# Fitting a nanobody to an acidic site on a GNAT acetyltransferase

This site asks a binder to satisfy charged and nonpolar groups at close quarters. On the target, a GNAT-family acetyltransferase from Saliniramus, aspartates and glutamates mingle with histidines and arginines beside exposed aliphatic and aromatic side chains. Covering the nonpolar surface risks stripping water from charges without giving them a partner.

The target sequence, possibly one domain of the protein: MSVIRPVRDGDAQDLFGLLTLCFAEYPGCFTDPHDDLPDLLRPASHAAENGIDFFVIEDDGGRVCASIAMDNPAPQTIEIHRLYVRPDCRGRGLARMLVDHVETRARAAGATRIILWSDTRFENAHALYEKRGYVRAPQARELGDVSGSVEWFFDKKL

The starting nanobody: QVQLVESGGGLVQAGGSLRLSCAASGYSIGGYRMGWYRQAPGKERELVAGIFAAVDLTYYADSVKGRFTISRDNAKNTVYLQMNSLKPEDTAVYYCAATSSRGLGKKYWGQGTQVTVSS

A model of the two together, with the target as the first chain:
């Protein structure tokens, strides 16, 4: 049985491994110390300091295999970050469980919308969001990072 | 290194207008959540207005809706706050802030610019 729990600082190594494995599926996508270290080196401590809720799921061996984070960039608005599922743990509904968890928490907090940015290369994530009623904006943004990342904006009214 | 420099503050009569500017250097504003905060003496810093520079998604505190407008000029890498129908209660130091929306990252702050609204 998959159980969603808050992240711990001890999860840092598992989270970096999770990102590395997920990014390896996409040509030219790399973990970036500038973008990926600040919030993942001490993930629970960073989340507490910055008003972030960060959740994980462990596999049967006790290793982190899926993650999601959320914060509140504006009144009544929740933003999703860091949705990842380790490739060998896919097809078990974990991403859907994590998005459901955030949507439930967002509604309980009185949020009226959920937004996110997703790398244009992450097509499985896009399909998941679209099936759940998230709408992709026609504009993309370029981050200017080492991976040359371009991201789509997704928006869901609650 | 990300730097934010505010300008446009000053003294203004109630009912007047001011336009604040926040010039960014060291990165493109398109990758950040940009916002204006204010802090009156003895009060906590509060979010006034925000913009996602890449998509013109904006939001406002209830106390300023209809009077303040946030906007951007990506070519100048600058965010603006147009403040109309100013009230003495708007008196505060106004700060520009930028927050990365990837990586749940660090928030960058400008030095602040004083706005004083006389009655």
């Amino acid at each position: 049985m998959s159980v969603i729990r808050p992240v711990r600082d001890g999860d840092a190594q598992d989270l970096f491994g999770l990102l590395t494995l997920c990014f390896a599926e996409y040509p030219g996508c790399f973990t970036d110390p500038h973008d990926d270290l600040p919030d993942l080196l001490r993930p629970a401590s960073h989340a507490a300091e910055n008003g972030i809720d960060f959740f994980v799921i462990e596999d049967d061996g006790g290793r982190v295999c899926a993650s999601i984070a959320m914060d509140n960039p504006a009144p009544q608005t929740i933003e999703i970050h860091r949705l990842y599922v380790r490739p060998d743990c896919r097809g078990r509904g974990l991403a859907r469980m994590l998005v459901d968890h955030v949507e439930t928490r967002a509604r309980a907090a009185g949020a009226t919308r959920i937004i996110l940015w997703s790398d244009t290369r992450f097509e499985n994530a896009h399909a998941l969001y679209e099936k759940r009623g998230y709408v992709r904006a026609p504009q993309a943004r370029e981050l200017g990072d080492v991976s040359g990342s371009v991201e789509w904006f997704f928006d869901k009214k609650l | 290194q990300v730097q934010l420099v505010e300008s446009g503050g000053g003294l203004v009569q109630a009912g007047g207008s001011l336009r604040l500017s926040c010039a960014a250097s060291g990165y493109s504003i398109g990758g950040y959540r940009m916002g204006w905060y204010r802090q009156a003496p003895g009060k906590e810093r509060e979010l006034v207005a925000g913009i996602f520079a890449a998509v013109d998604l904006t939001y406002y505190a209830d106390s300023v809706k209809g009077r303040f407008t946030i906007s951007r000029d990506n070519a100048k890498n600058t965010v603006y706050l147009q403040m109309n129908s100013l009230k003495p209660e708007d008196t505060a130091v106004y700060y520009c802030a930028a927050t990365s929306s990837r990586g749940l990252g660090k928030k960058y702050w400008g030095q602040g610019t004083q706005v004083t609204v006389s009655s």

All structures and effects here come from comparing computed models, and none is measured. Numbering is sequential along each chain and follows no antibody scheme. Each mutant is built on the best design so far, called the template.

At the start, the binder's CDR1 sets Arg33 against target Asp71 and Glu79, and its CDR2 covers target Pro73, Ile115, Trp117 and Phe153. In CDR3, Arg102 pairs with target Asp36 and Asp145, while Leu104 lies against target Asp39, Ile52 and His81.

## Gly103 to Pro

Gly103 in CDR3 only grazes target Asp35, Asp39, His46 and Arg82. If the binder takes on proline here, its predicted engagement with the target will likely be greatly enhanced.

The ring rests against target Pro38 and Asp39, and the backbone of binder Leu104 gains a hydrogen bond to that aspartate, although binder Ser101 loses its bonds to target His81 and Arg141. Proline probably stiffens the loop in a useful shape while adding nonpolar contact. This mutant becomes the template.

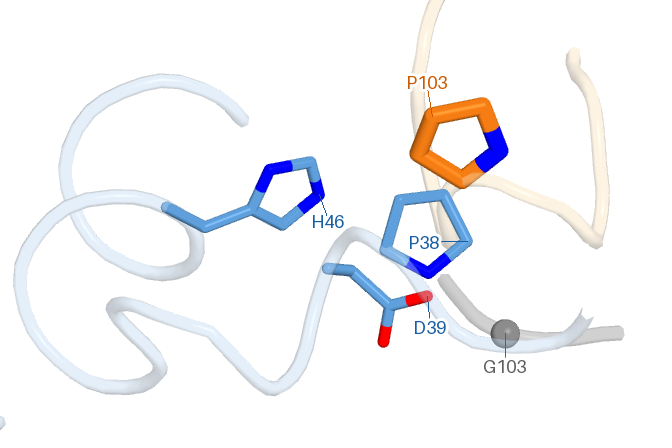
Gly103 to Pro near target Pro38, Asp39 and His46, with the old binder laid onto the new pose, the old residue gray, the new one orange and the target's residues blue. Throughout, dashed lines are the polar contacts of just the one model drawn; only those that persist from model to model count as bonds in the text.

## Gly105 to Tyr

Gly105 in CDR3 brushes target Asn50 and Ile52. The tyrosine variant is predicted to show much weaker binding than the template.

Tyrosine makes fuller contact with both, but target Asp39 loses its contact with binder Pro103 and its hydrogen bond to the binder's Leu104 backbone. Making room for the ring seems to unseat the neighboring residues.

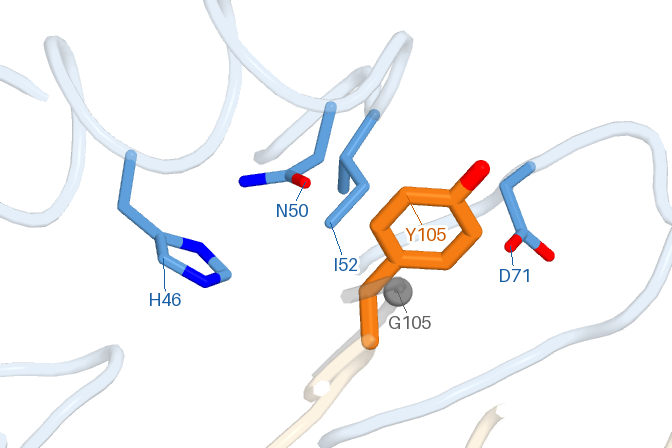
Gly105 to Tyr beside target His46, Asn50, Ile52 and Asp71.

## Leu104 to Phe

Leu104 in CDR3 nestles among target Asp39, Ile52, His81 and Arg82, with backbone hydrogen bonds to Asp39 and His46. In the event of a change to phenylalanine, predicted affinity will probably decrease sharply.

The ring reaches target Ala69 but gives up both the packing and the backbone bond at Asp39. It may be too bulky to sit as leucine does.

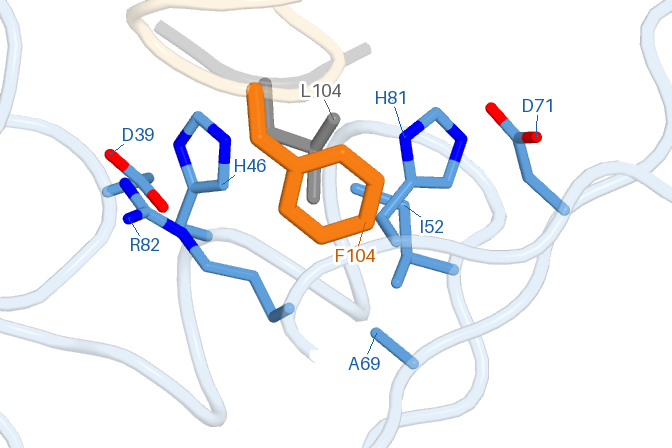
Leu104 to Phe among target Asp39, His46, Ile52, Ala69, His81 and Arg82.

## Gly105 to Asp

The template still has Gly105, in faint contact with target Asn50 and Ile52. With aspartate here, engagement is expected to be impaired.

The new side chain meets target Asn50 and brings its negative charge close to target Asp71. Repulsion is a plausible cost, and the tyrosine result suggests that added bulk may also be unwelcome.

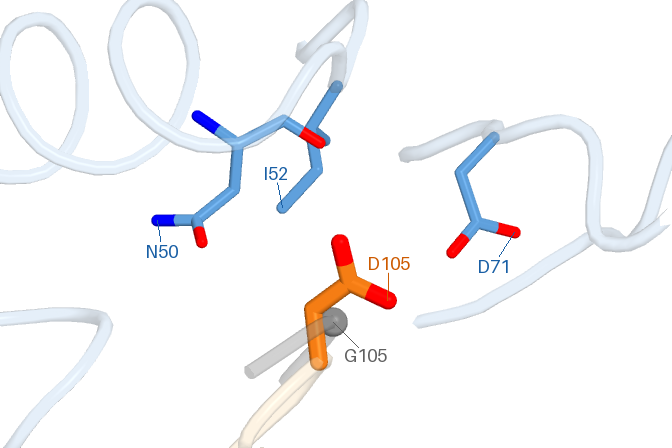
Gly105 to Asp with target Asn50, Ile52 and Asp71.

## Arg33 to Phe

Arg33 in CDR1 forms salt bridges with target Asp71 and Glu79 and leans on Pro73. The phenylalanine variant is predicted to bind more weakly than the template.

Only a glancing contact with target Pro73 remains. A nonpolar ring offers the carboxylates no good partner, which probably accounts for the loss.

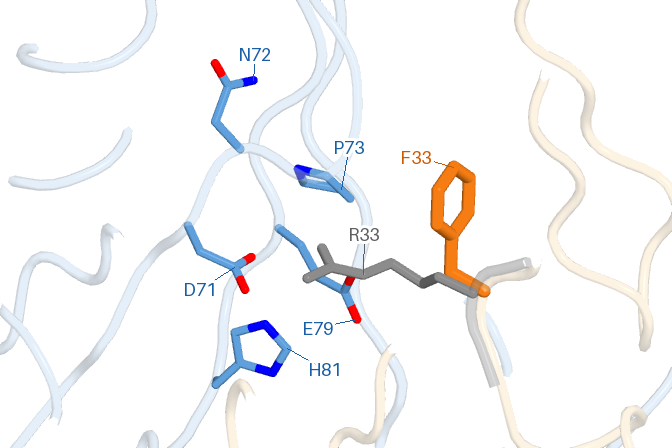
Arg33 to Phe near target Asp71, Pro73 and Glu79.

## Tyr32 to Leu

Tyr32 in CDR1 scarcely reaches target Arg141. On a change to leucine, predicted affinity will probably stay about where it is.

Leucine makes equally little contact, so this side chain appears to contribute little to the interface. The template keeps tyrosine.

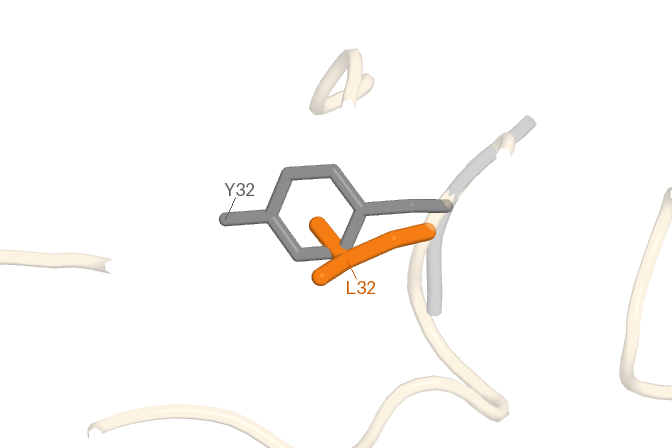
Tyr32 to Leu, with no target residue close enough to be drawn.

## Pro103 to Ser

Binder Pro103 sits against target Pro38 and Asp39. If the binder takes on serine instead, its modelled engagement will likely be severely impaired.

Serine still touches target Pro38, but target Asp39 loses both its contact here and its bond to the binder's Leu104 backbone. That bond is also absent with glycine, supporting the idea that proline's constrained backbone positions its neighbor.

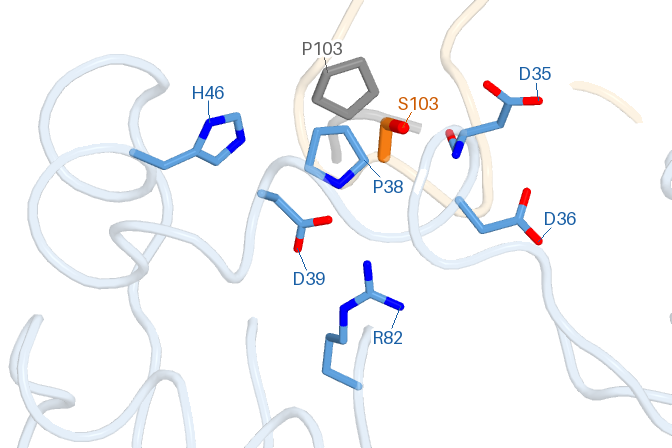
Pro103 to Ser beside target Asp35, Pro38, Asp39 and Arg82.

## Ala53 to Gly and Tyr59 to Phe

In CDR2, Ala53 has no lasting contact with the target, while Tyr59 lies against target Ala74 and Thr77. The variant with Gly53 and Phe59 is expected to show stronger binding than the template.

Gly53 skims target Trp117 and Phe153, and Phe59 covers target Ala74 and Pro75. Binder Phe52 adds contacts with target Ala74 and Thr77, while binder Ala54 replaces Val55 against target Phe153. The loop may settle more closely onto this largely nonpolar surface, but neither mutation can be credited alone. Both enter the template.

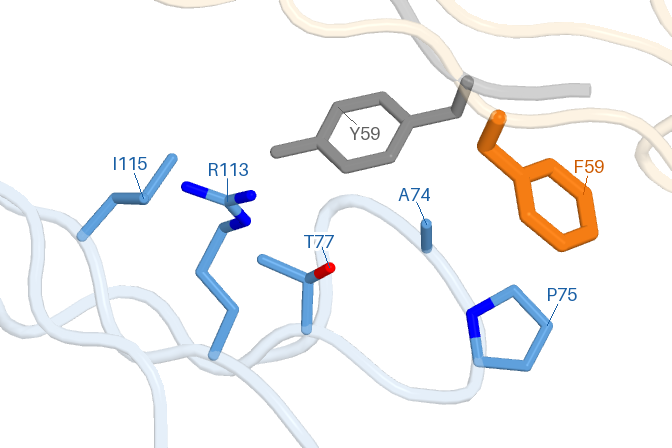
Tyr59 to Phe with target Ala74, Pro75 and Thr77.

## Leu57 to Ile and Leu104 to His

Leu57 in CDR2 touches target Arg113 and Phe153. Binder Leu104 contacts target Asp39, Ile52 and His81, with backbone bonds to Asp39 and His46. With isoleucine and histidine in their respective places, affinity is expected to decrease steeply.

Ile57 keeps its partners and adds target Ile115. His104 leaves target Ile52 and His81 and forms hydrogen bonds with Asp39 and the Asp35 backbone. This departure of a polar ring from leucine's seat is the likelier cause, though the mutations are not separated.

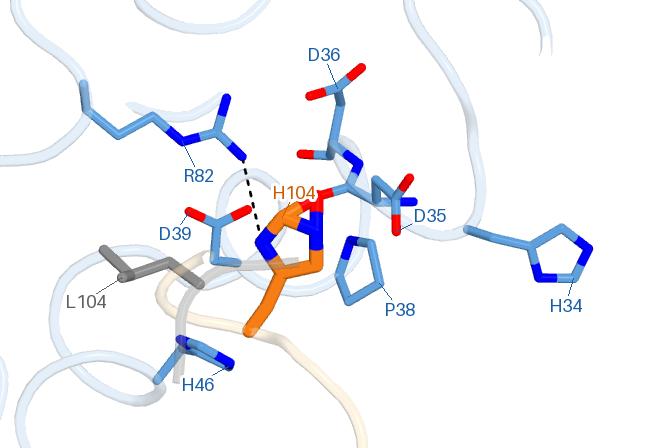
Leu104 to His near target Asp35, Pro38, Asp39 and His46.

## Gly30 to Thr

Gly30 in CDR1 makes only marginal contact with target Arg141. If the binder takes on threonine here, its modelled engagement will likely be enhanced.

Thr30 forms a backbone hydrogen bond to target Arg141. Its branched side chain may help indirectly, by restricting the loop to a shape that presents the backbone. The mutation is carried forward.

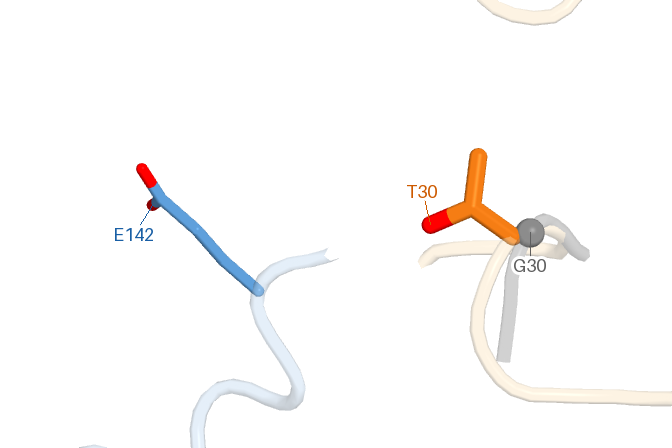
Gly30 to Thr with target Glu142.

## Ala54 to Gly and Phe59 to Thr

In CDR2, Ala54 rests on target Trp117 and Phe153, and Phe59 on target Ala74 and Pro75. The variant with Gly54 and Thr59 is predicted to bind more weakly than the template.

Gly54 only brushes target Trp117 and Gln139, and Thr59 retains just target Ala74. Both mutations remove nonpolar surface, so thinner packing is a reasonable explanation, with the share of each unknown.

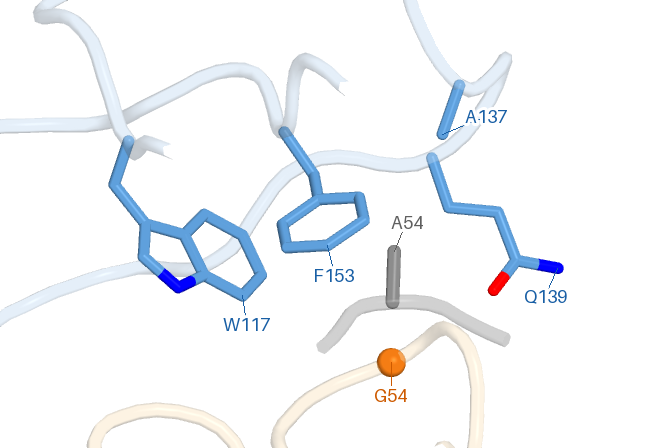
Ala54 to Gly beside target Trp117, Gln139 and Phe153.

## Leu104 to Tyr

Binder Leu104 remains seated against target Asp39, Ile52 and His81. In the event of a change to tyrosine, predicted affinity will probably fall a long way.

Tyrosine adds contacts with target Ala69 and Arg82 but, like phenylalanine, loses the backbone bond to Asp39. Touching more of the target apparently does not make up for a poorer fit of the loop.

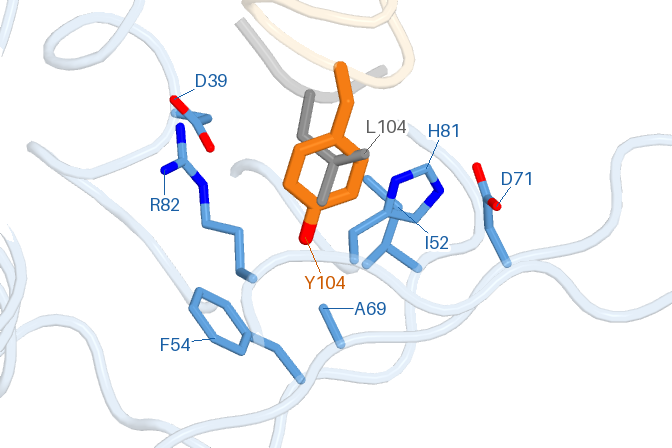
Leu104 to Tyr among target Asp39, Ile52, Ala69, His81 and Arg82.

## Arg102 to Asn and Leu104 to Gln

In CDR3, Arg102 forms salt bridges with target Asp36 and Asp145, and Leu104 fills the space by target Ile52 and His81. If the binder takes on Asn102 and Gln104, its engagement is expected to be greatly impaired.

The prediction cannot place this mutant reliably, so no new contacts can be assigned. Removing a charge and a hydrophobic side chain together may leave CDR3 without an anchor.

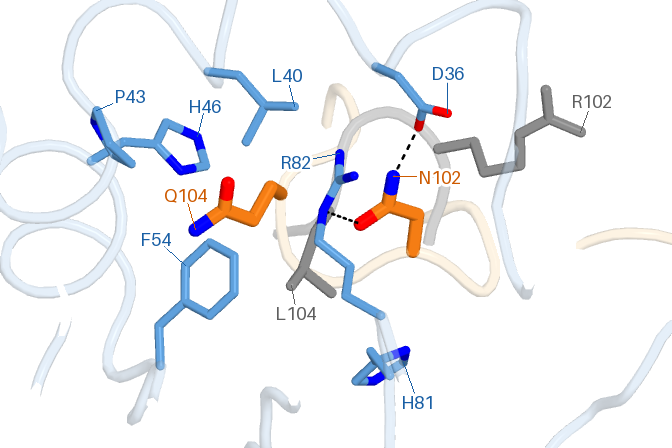
Leu104 to Gln and Arg102 to Asn, with target Asp36, His46, His81 and Arg82.

## Arg33 to Tyr

Binder Arg33 still pairs with target Asp71 and Glu79 alongside Pro73. The tyrosine variant is expected to show far weaker binding than the template.

Tyrosine forms hydrogen bonds with target Glu79 and Trp117, but the salt bridges go, and binder Phe52 loses target Pro73, Ala74 and Thr77. Aromatic rings seem ill suited to this position, and this one may also disturb CDR2 packing.

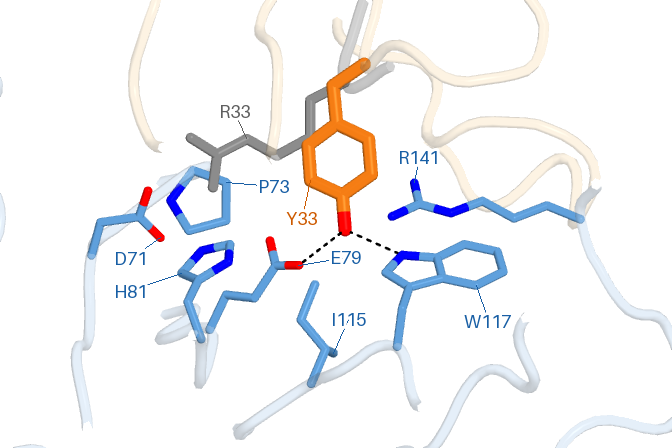
Arg33 to Tyr near target Asp71, Pro73, Glu79 and Trp117.

## Arg33 to Asn

Asparagine replaces the same arginine, the partner of target Asp71, Glu79 and Pro73. In that event, predicted affinity will probably stay put.

Asn33 forms a hydrogen bond with target Glu79, and binder Phe52 loses only target Pro73. The salt bridges thus appear dispensable when a compact polar group takes their place. The template retains arginine.

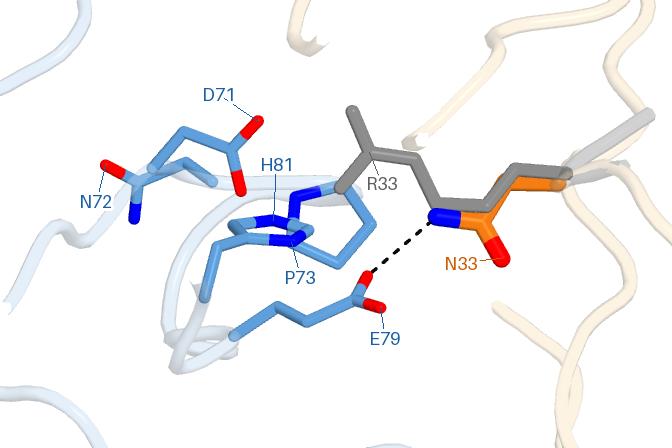
Arg33 to Asn with target Asp71, Pro73 and Glu79.

## Arg102 to Tyr

Binder Arg102 links target Asp36 and Asp145 through salt bridges. If the binder takes on tyrosine here, its engagement is predicted to be severely impaired.

The pose shifts, and tyrosine hydrogen-bonds to target Asp39 while lying against Ile52, His81 and Arg82, the surface that binder Leu104 normally uses. Leu104 loses its backbone bond to target Asp39. Arginine's charge and reach probably help hold CDR3 in register.

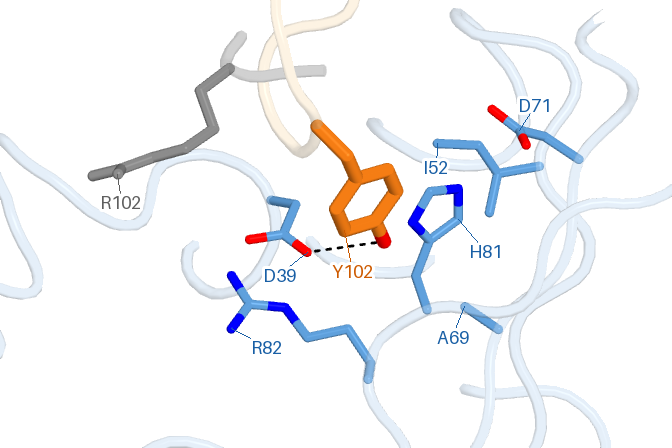
Arg102 to Tyr near target Asp39, Ile52, His81 and Arg82, with the old binder laid onto the new pose.

## Phe59 to Asn

Phe59 in CDR2 covers target Ala74 and Pro75. The asparagine variant is expected to show binding on par with the template.

Asn59 keeps only the contact with target Ala74, so the ring seems optional. This hints, without proof, that binder positions 53 and 54 matter more in the earlier paired mutations. Phenylalanine stays.

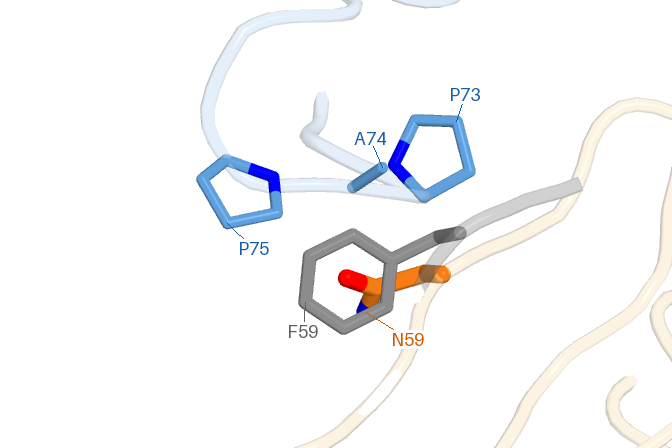
Phe59 to Asn beside target Pro73, Ala74 and Pro75.

## The resulting design and what the target wants

The best design combines Gly30 to Thr, Ala53 to Gly, Tyr59 to Phe and Gly103 to Pro. It is predicted to bind far better than the starting nanobody, and its interface is modelled with confidence.

Its sequence: QVQLVESGGGLVQAGGSLRLSCAASGYSITGYRMGWYRQAPGKERELVAGIFGAVDLTFYADSVKGRFTISRDNAKNTVYLQMNSLKPEDTAVYYCAATSSRPLGKKYWGQGTQVTVSS

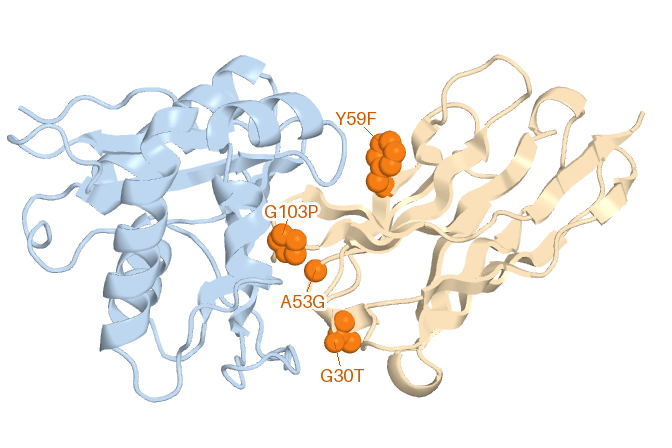
The whole final complex, with the target pale blue, the binder pale orange and the side chains that differ from the start as orange spheres.

The predictions favor a precisely shaped CDR3. They call for arginine at 102 between target Asp36 and Asp145, proline at 103 against target Pro38, and leucine at 104 beside target Ile52 and His81, with its backbone bonded to Asp39 and His46. Glycine is preferred at 105.

In CDR1, they favor threonine at 30, whose backbone meets target Arg141, and a polar, nonaromatic residue at 33, either arginine or asparagine, facing target Glu79. In CDR2, the favored arrangement has Phe52, Ala54 and Leu57 covering the target surface around Pro73, Ile115, Trp117 and Phe153, with glycine at 53. Binder positions 32 and 59 look more tolerant.

The changes the predictions disfavor are aromatic rings at binder positions 33, 102, 104 and 105, an acid at 105 and a flexible residue at 103. Polar replacements for Leu104 and trimming Ala54 also look risky, although both appear only in double mutants.